Q: What surface does the binder cover on this target, an ATP/GTP-binding protein from Actinomycetes?

A: A largely hydrophobic patch of strands and loops, together with a stretch near the N-terminus.

Q: The target's sequence is: MAQLARSSFVLPDPVIHASPRPEHLQLVGLPTWLWIDRGMWKPKSVTASVPGVSVTVTAKPALVVWWMGDGGKARCDGPGTPYSVGAAPAASSSDCSYTYSTSSAGQPENAFLVKSAITWTVRWSSGGQTGVLAPLTTTAASAFQVAQAQSLTTAPREV

The binder, a nanobody, starts as: QVQLQESGGGLVQPGGSLRLSCAASGSTISNDFLGWYRQVPGKERELVATITPDNTTAFADSARGRFTISRGNAKNTVYLQMNNLKPEDTAVYYCWSARFGRRLYETWGQGTQVTVSS

How should I read the comparisons?

A: Every structure and effect on binding is computed, not measured. Each variant is built on the running best and compared with it. Swaps are always in the binder, and numbering is sequential along each chain, not by an antibody scheme.

Q: Is a variant with tyrosine in place of Phe33, serine in place of Gly101 and tyrosine in place of Glu106 a poorer binder?

A: Yes, far poorer by prediction, with no reliable pose. Phe33, in CDR1, normally rests on the target's Val55, Trp124 and Leu133, while the two CDR3 residues only graze the surface. No single swap can be blamed.

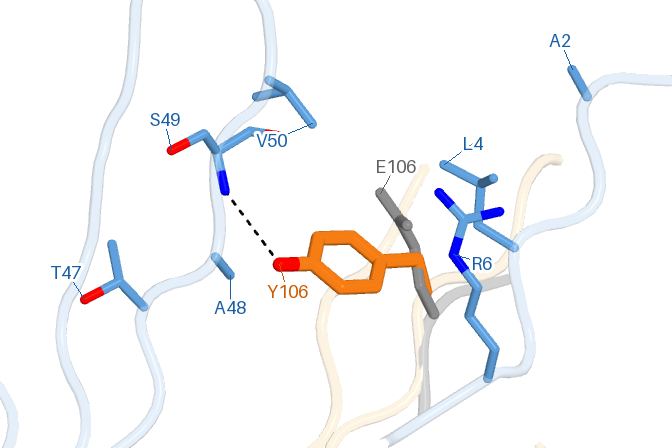
Tyrosine (orange) in place of Glu106 (gray), with the target's Leu4, Arg6 and Val50 in blue. Throughout, dashed lines are the polar contacts of just the one model drawn; some don't hold up in repeat predictions, and the text doesn't count them.

Q: Do valine in place of Thr56, glutamine in place of Arg103 and phenylalanine in place of Leu104 damage the interface?

A: Yes, predicted binding suffers, and the placement becomes uncertain. Thr56 has no steady contact to lose, but Arg103 lies against the target's Val10, and Leu104 against its Val46 and Ala48. Disturbing either could be costly.

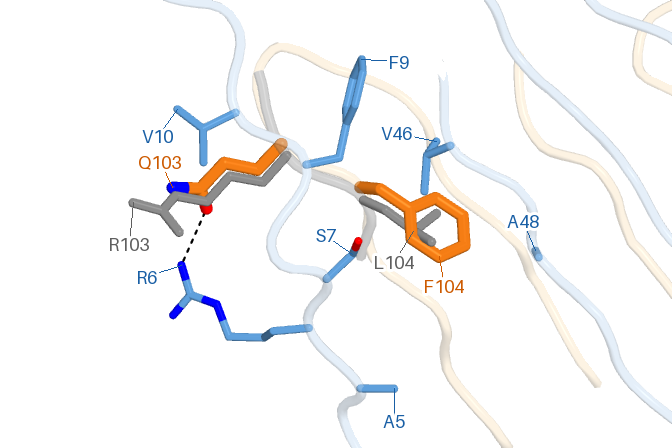
Glutamine in place of Arg103 and phenylalanine in place of Leu104, with the target's Val10, Val46 and Ala48.

Q: Would arginine in place of Thr56 tighten or loosen the grip?

A: Tighten it, in the model, making this the running best. The longer CDR2 side chain lies against the target's Trp124 and hydrogen-bonds to the backbone of its Thr130. Arginine's reach and polar tip probably bridge a gap that threonine cannot.

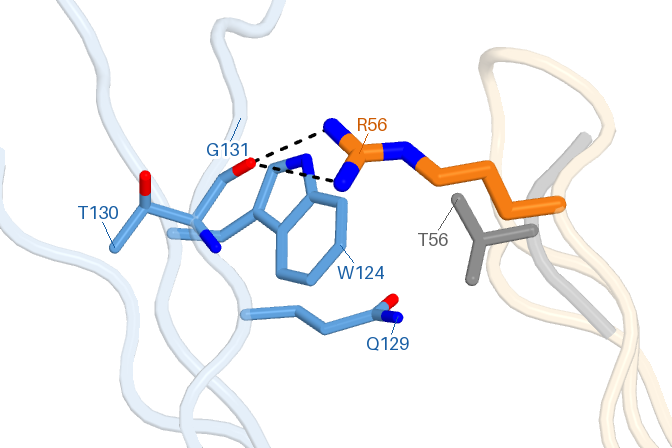
Arginine in place of Thr56, with the target's Trp124 and Thr130.

Q: Do tyrosine in place of Phe100, histidine in place of Leu104 and isoleucine in place of Thr107 make a poorer binder?

A: Yes, a much poorer one is predicted, without a trustworthy pose. Phe100 and Leu104 cover the target's Val46 and Ala48, and Phe100 also reaches Val55 and Val57 there. Polar groups may suit that greasy patch badly, though Thr107, at the rim, changes too.

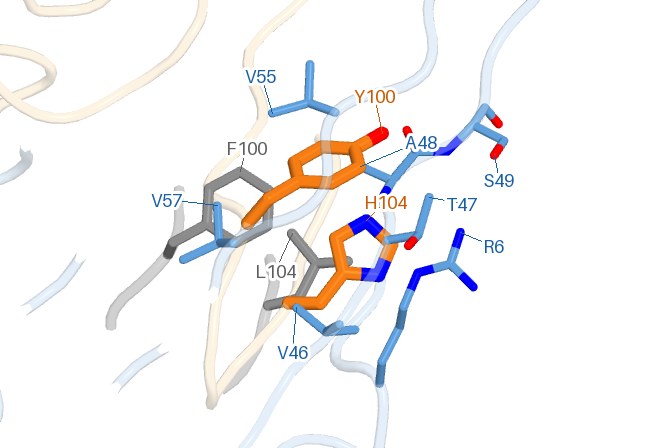
Tyrosine in place of Phe100 and histidine in place of Leu104, overlaid on the earlier pose near the target's Val46, Ala48 and Val55.

Q: Can you tell me whether glycine in place of Asn55, leucine in place of Arg56 and leucine in place of Phe100 harm the interface?

A: Yes, predicted binding suffers badly, and no pose is convincing. The binder's Asn55 has no steady contact, but Arg56's hydrogen-bonding tip and Phe100's broad ring both disappear. Either loss could matter.

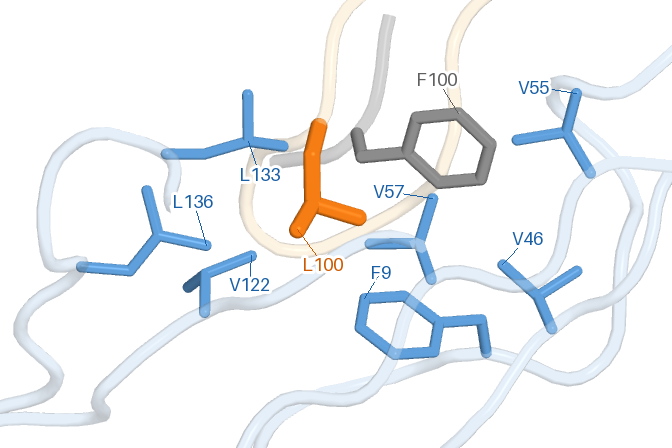
Leucine in place of Phe100, with the target's Val46, Val55 and Val57.

Q: Would glycine in place of Phe33, glycine in place of Arg56 and arginine in place of Leu104 tighten or loosen the hold?

A: Loosen it greatly, the model suggests, leaving the pose in doubt. The glycines remove two side chains from the target's Trp124, while arginine brings charge to a hydrophobic spot. Their effects cannot be separated.

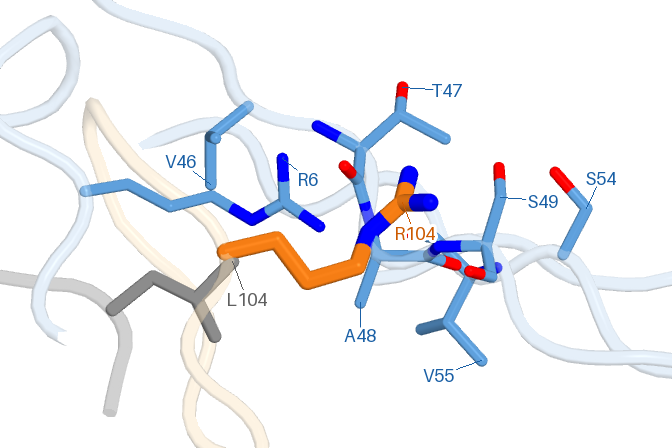
Arginine in place of Leu104, overlaid on the earlier pose near the target's Arg6, Val46 and Ala48.

Q: Is the variant with histidine in place of Arg102 a poorer binder?

A: Yes, as predicted. This CDR3 arginine forms a salt bridge with the target's Asp13, hydrogen-bonds to its Leu11 backbone and rests on its Thr138. Histidine trades these for a hydrogen bond to the target's Thr137 backbone, probably because it is shorter and mostly uncharged.

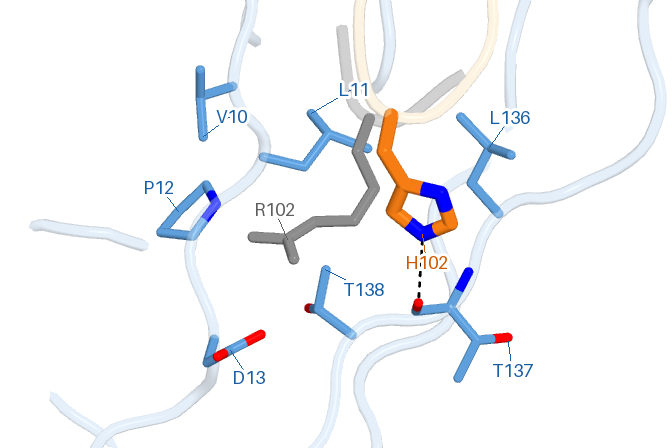
Histidine in place of Arg102, with the target's Leu11, Asp13 and Thr137.

Q: Does tyrosine in place of Arg56 damage the interface?

A: Yes, predicted binding falls sharply, with no dependable pose. A rigid ring may not fit where flexible arginine runs along the target's Trp124 to its Thr130.

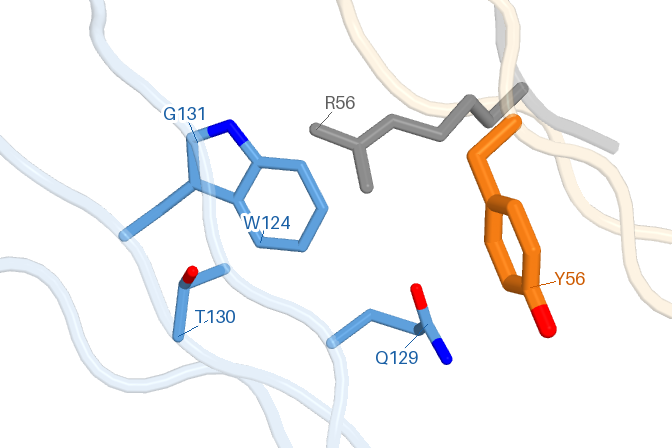
Tyrosine in place of Arg56, with the target's Trp124 and Thr130.

Q: Would tyrosine in place of Glu106, alone, tighten or loosen the grip?

A: Loosen it considerably, by prediction. The salt bridge to the target's Arg6 goes, and a backbone pairing shifts from its Leu4 to its Gln3. Tyrosine gains contacts with the target's Ala5, Ala48 and Ser49, so the size of the drop is not clearly explained.

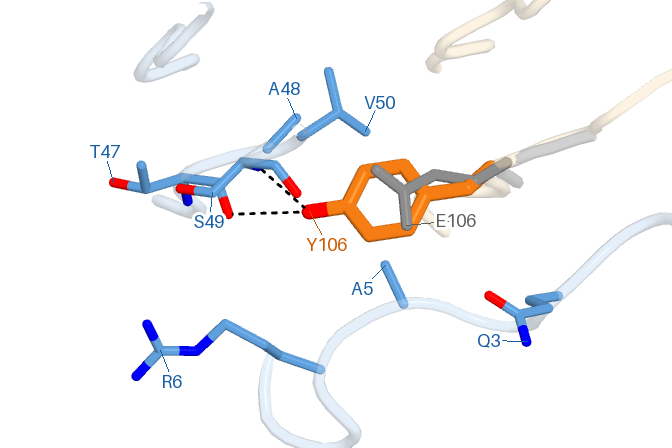
Tyrosine in place of Glu106, with the target's Gln3, Arg6 and Ser49.

Q: Do asparagine in place of Ala58, leucine in place of Ala98 and asparagine in place of Glu106 give a poorer binder?

A: No, a better one is predicted, and it becomes the running best. Leu98, in CDR3, reaches the target's Ala48 and Val55, where alanine made no steady contact. Asn58 stays clear of the target, and Asn106 only brushes it, so the Arg6 salt bridge is dispensable here. Added hydrophobic packing is a plausible cause, but no swap is isolated.

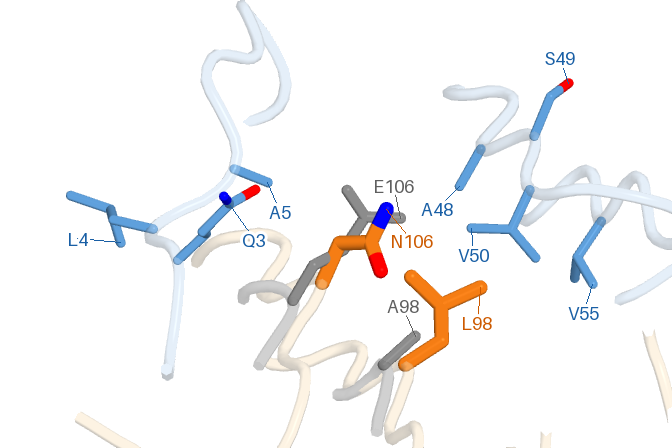
Leucine in place of Ala98 and asparagine in place of Glu106, with the target's Gln3, Ala48 and Val55.

Q: Is the interface harmed by asparagine in place of Leu98, glutamate in place of Arg102 and serine in place of Thr107?

A: Yes, expected binding suffers heavily, and the placement is unreliable. Position 98 turns polar against a hydrophobic patch, and position 102 turns negative where it paired with the target's Asp13. Both look unfavorable, while Thr107 has little contact to lose.

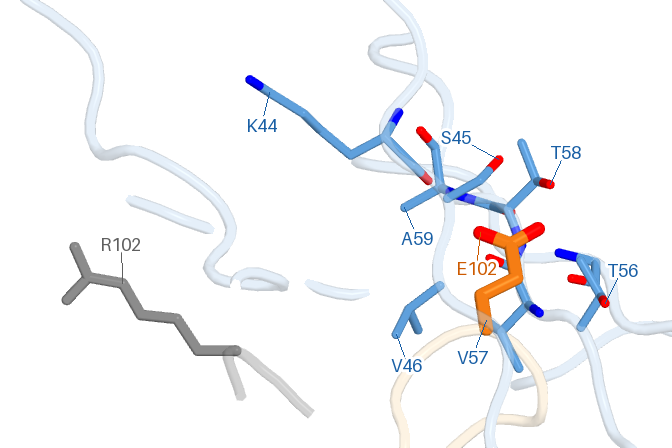
Glutamate in place of Arg102, overlaid on the earlier pose, with the target's Lys44, Thr58 and Arg123.

Q: Would methionine in place of Thr52 and methionine in place of Thr107 tighten or loosen the hold?

A: Likely neither, by prediction, so the running best stands. Met52 rests on the target's Trp124 as threonine does, though the binder's Arg56 slips off that ring. Position 107 remains marginal.

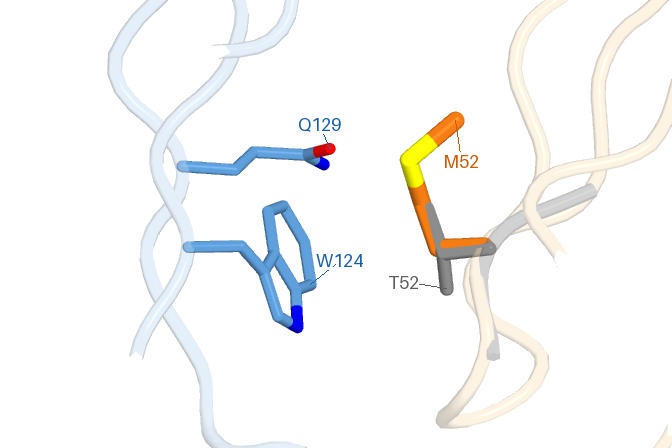
Methionine in place of Thr52, with the target's Trp124 and Gln129.

Q: Is a variant with aspartate in place of Asn31 and asparagine in place of Gly101 a poorer binder?

A: No, it is predicted to be better, and both swaps carry forward. The contacts don't explain why. Asp31, in CDR1, gives up packing on the target's Leu133 and Ala134 and a hydrogen bond to the latter's backbone, while Asn101 just skims its Leu136.

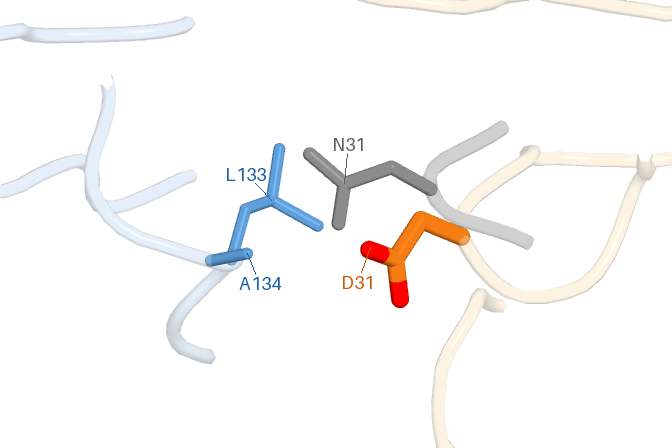
Aspartate in place of Asn31, with the target's Leu133 and Ala134.

Q: Do isoleucine in place of Thr50, leucine in place of Arg102 and phenylalanine in place of Tyr105 damage the interface?

A: Yes, modelled binding suffers. Ile50 gains packing on the target's Val53, and Phe105 stays on its Leu4. Leu102 meets the target's Leu136 but loses the bonds to its Leu11 and Asp13, the likeliest cost given the histidine result.

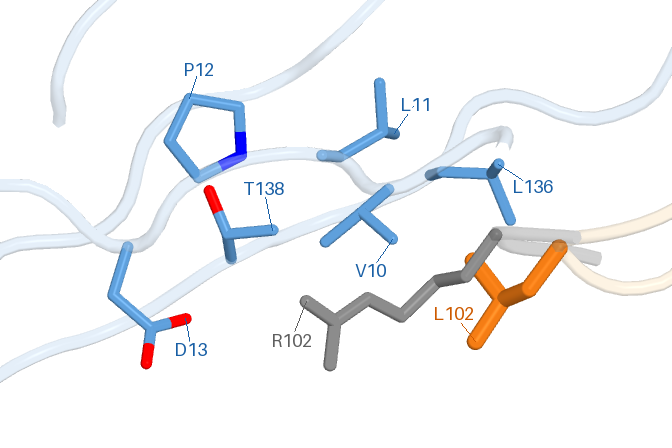
Leucine in place of Arg102, with the target's Leu11, Asp13 and Leu136.

Q: Would phenylalanine in place of Arg56, alanine in place of Leu98 and alanine in place of Asn106 tighten or loosen the grip?

A: Loosen it markedly, in the model, with no credible pose. Position 56 again carries a ring, and position 98 loses its reach to the target's Ala48 and Val55. Either may contribute, whereas Asn106 makes only glancing contact.

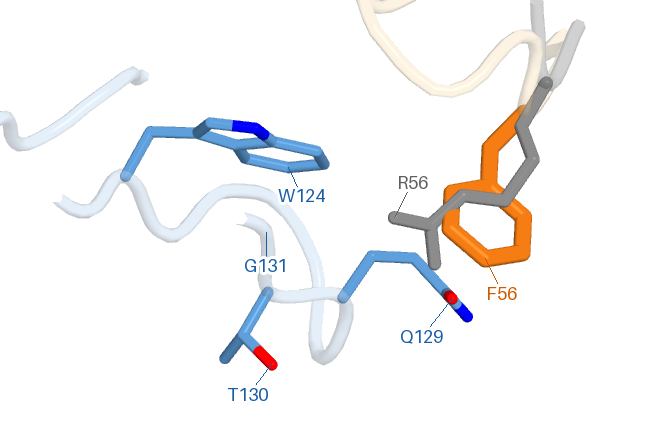
Phenylalanine in place of Arg56, with the target's Trp124, Gln129 and Thr130.

Q: Do leucine in place of Phe33 and leucine in place of Asn101 make a poorer binder?

A: Yes, a far poorer one is predicted. Leu33 loses the target's Trp124 and only grazes its Val53 and Val55, while Leu101 makes no steady contact. The missing ring is the likelier cause, though the swaps come together.

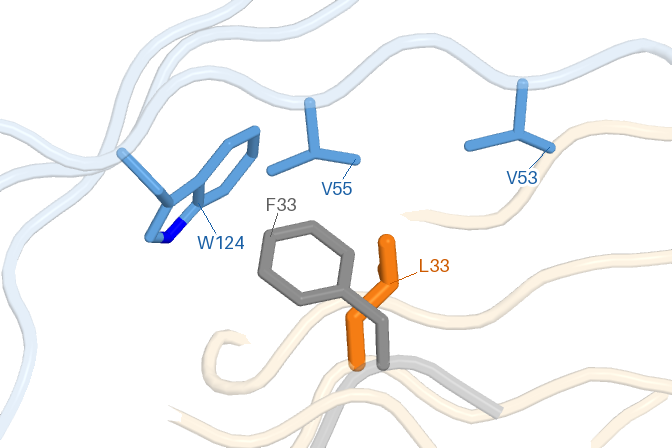
Leucine in place of Phe33, with the target's Val53, Val55 and Trp124.

Q: Which design is best overall?

A: The one carrying Asp31, Arg56, Asn58, Leu98, Asn101 and Asn106. It is predicted to bind far better than the start, with a confidently modelled interface.

Its sequence is: QVQLQESGGGLVQPGGSLRLSCAASGSTISDDFLGWYRQVPGKERELVATITPDNRTNFADSARGRFTISRGNAKNTVYLQMNNLKPEDTAVYYCWSLRFNRRLYNTWGQGTQVTVSS

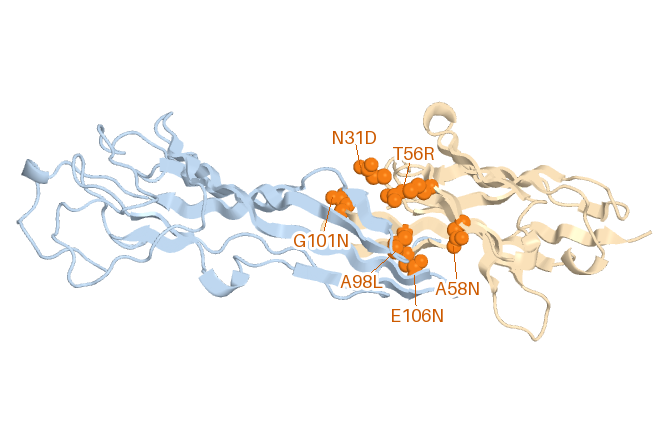
The final complex, with the target pale blue, the binder pale orange and the changed side chains as orange spheres.

Q: What does this target want from a binder?

A: The predictions favor a hydrophobic center, with the binder's Phe33, Leu98, Phe100 and Leu104 covering the target's Val46, Ala48, Val55, Val57 and Trp124. The framework's Tyr37, Leu47 and Trp108 extend that cover over target residues 50 to 53. Two arginines are favored at the edges, with Arg56 reaching the target's Trp124 and Thr130, and Arg102 its Leu11 and Asp13.

The predictions argue against tyrosine at binder positions 56 and 106, and against giving up Arg102. Shrinking the central side chains or making them polar also looks unfavorable, though that evidence comes only from combined swaps.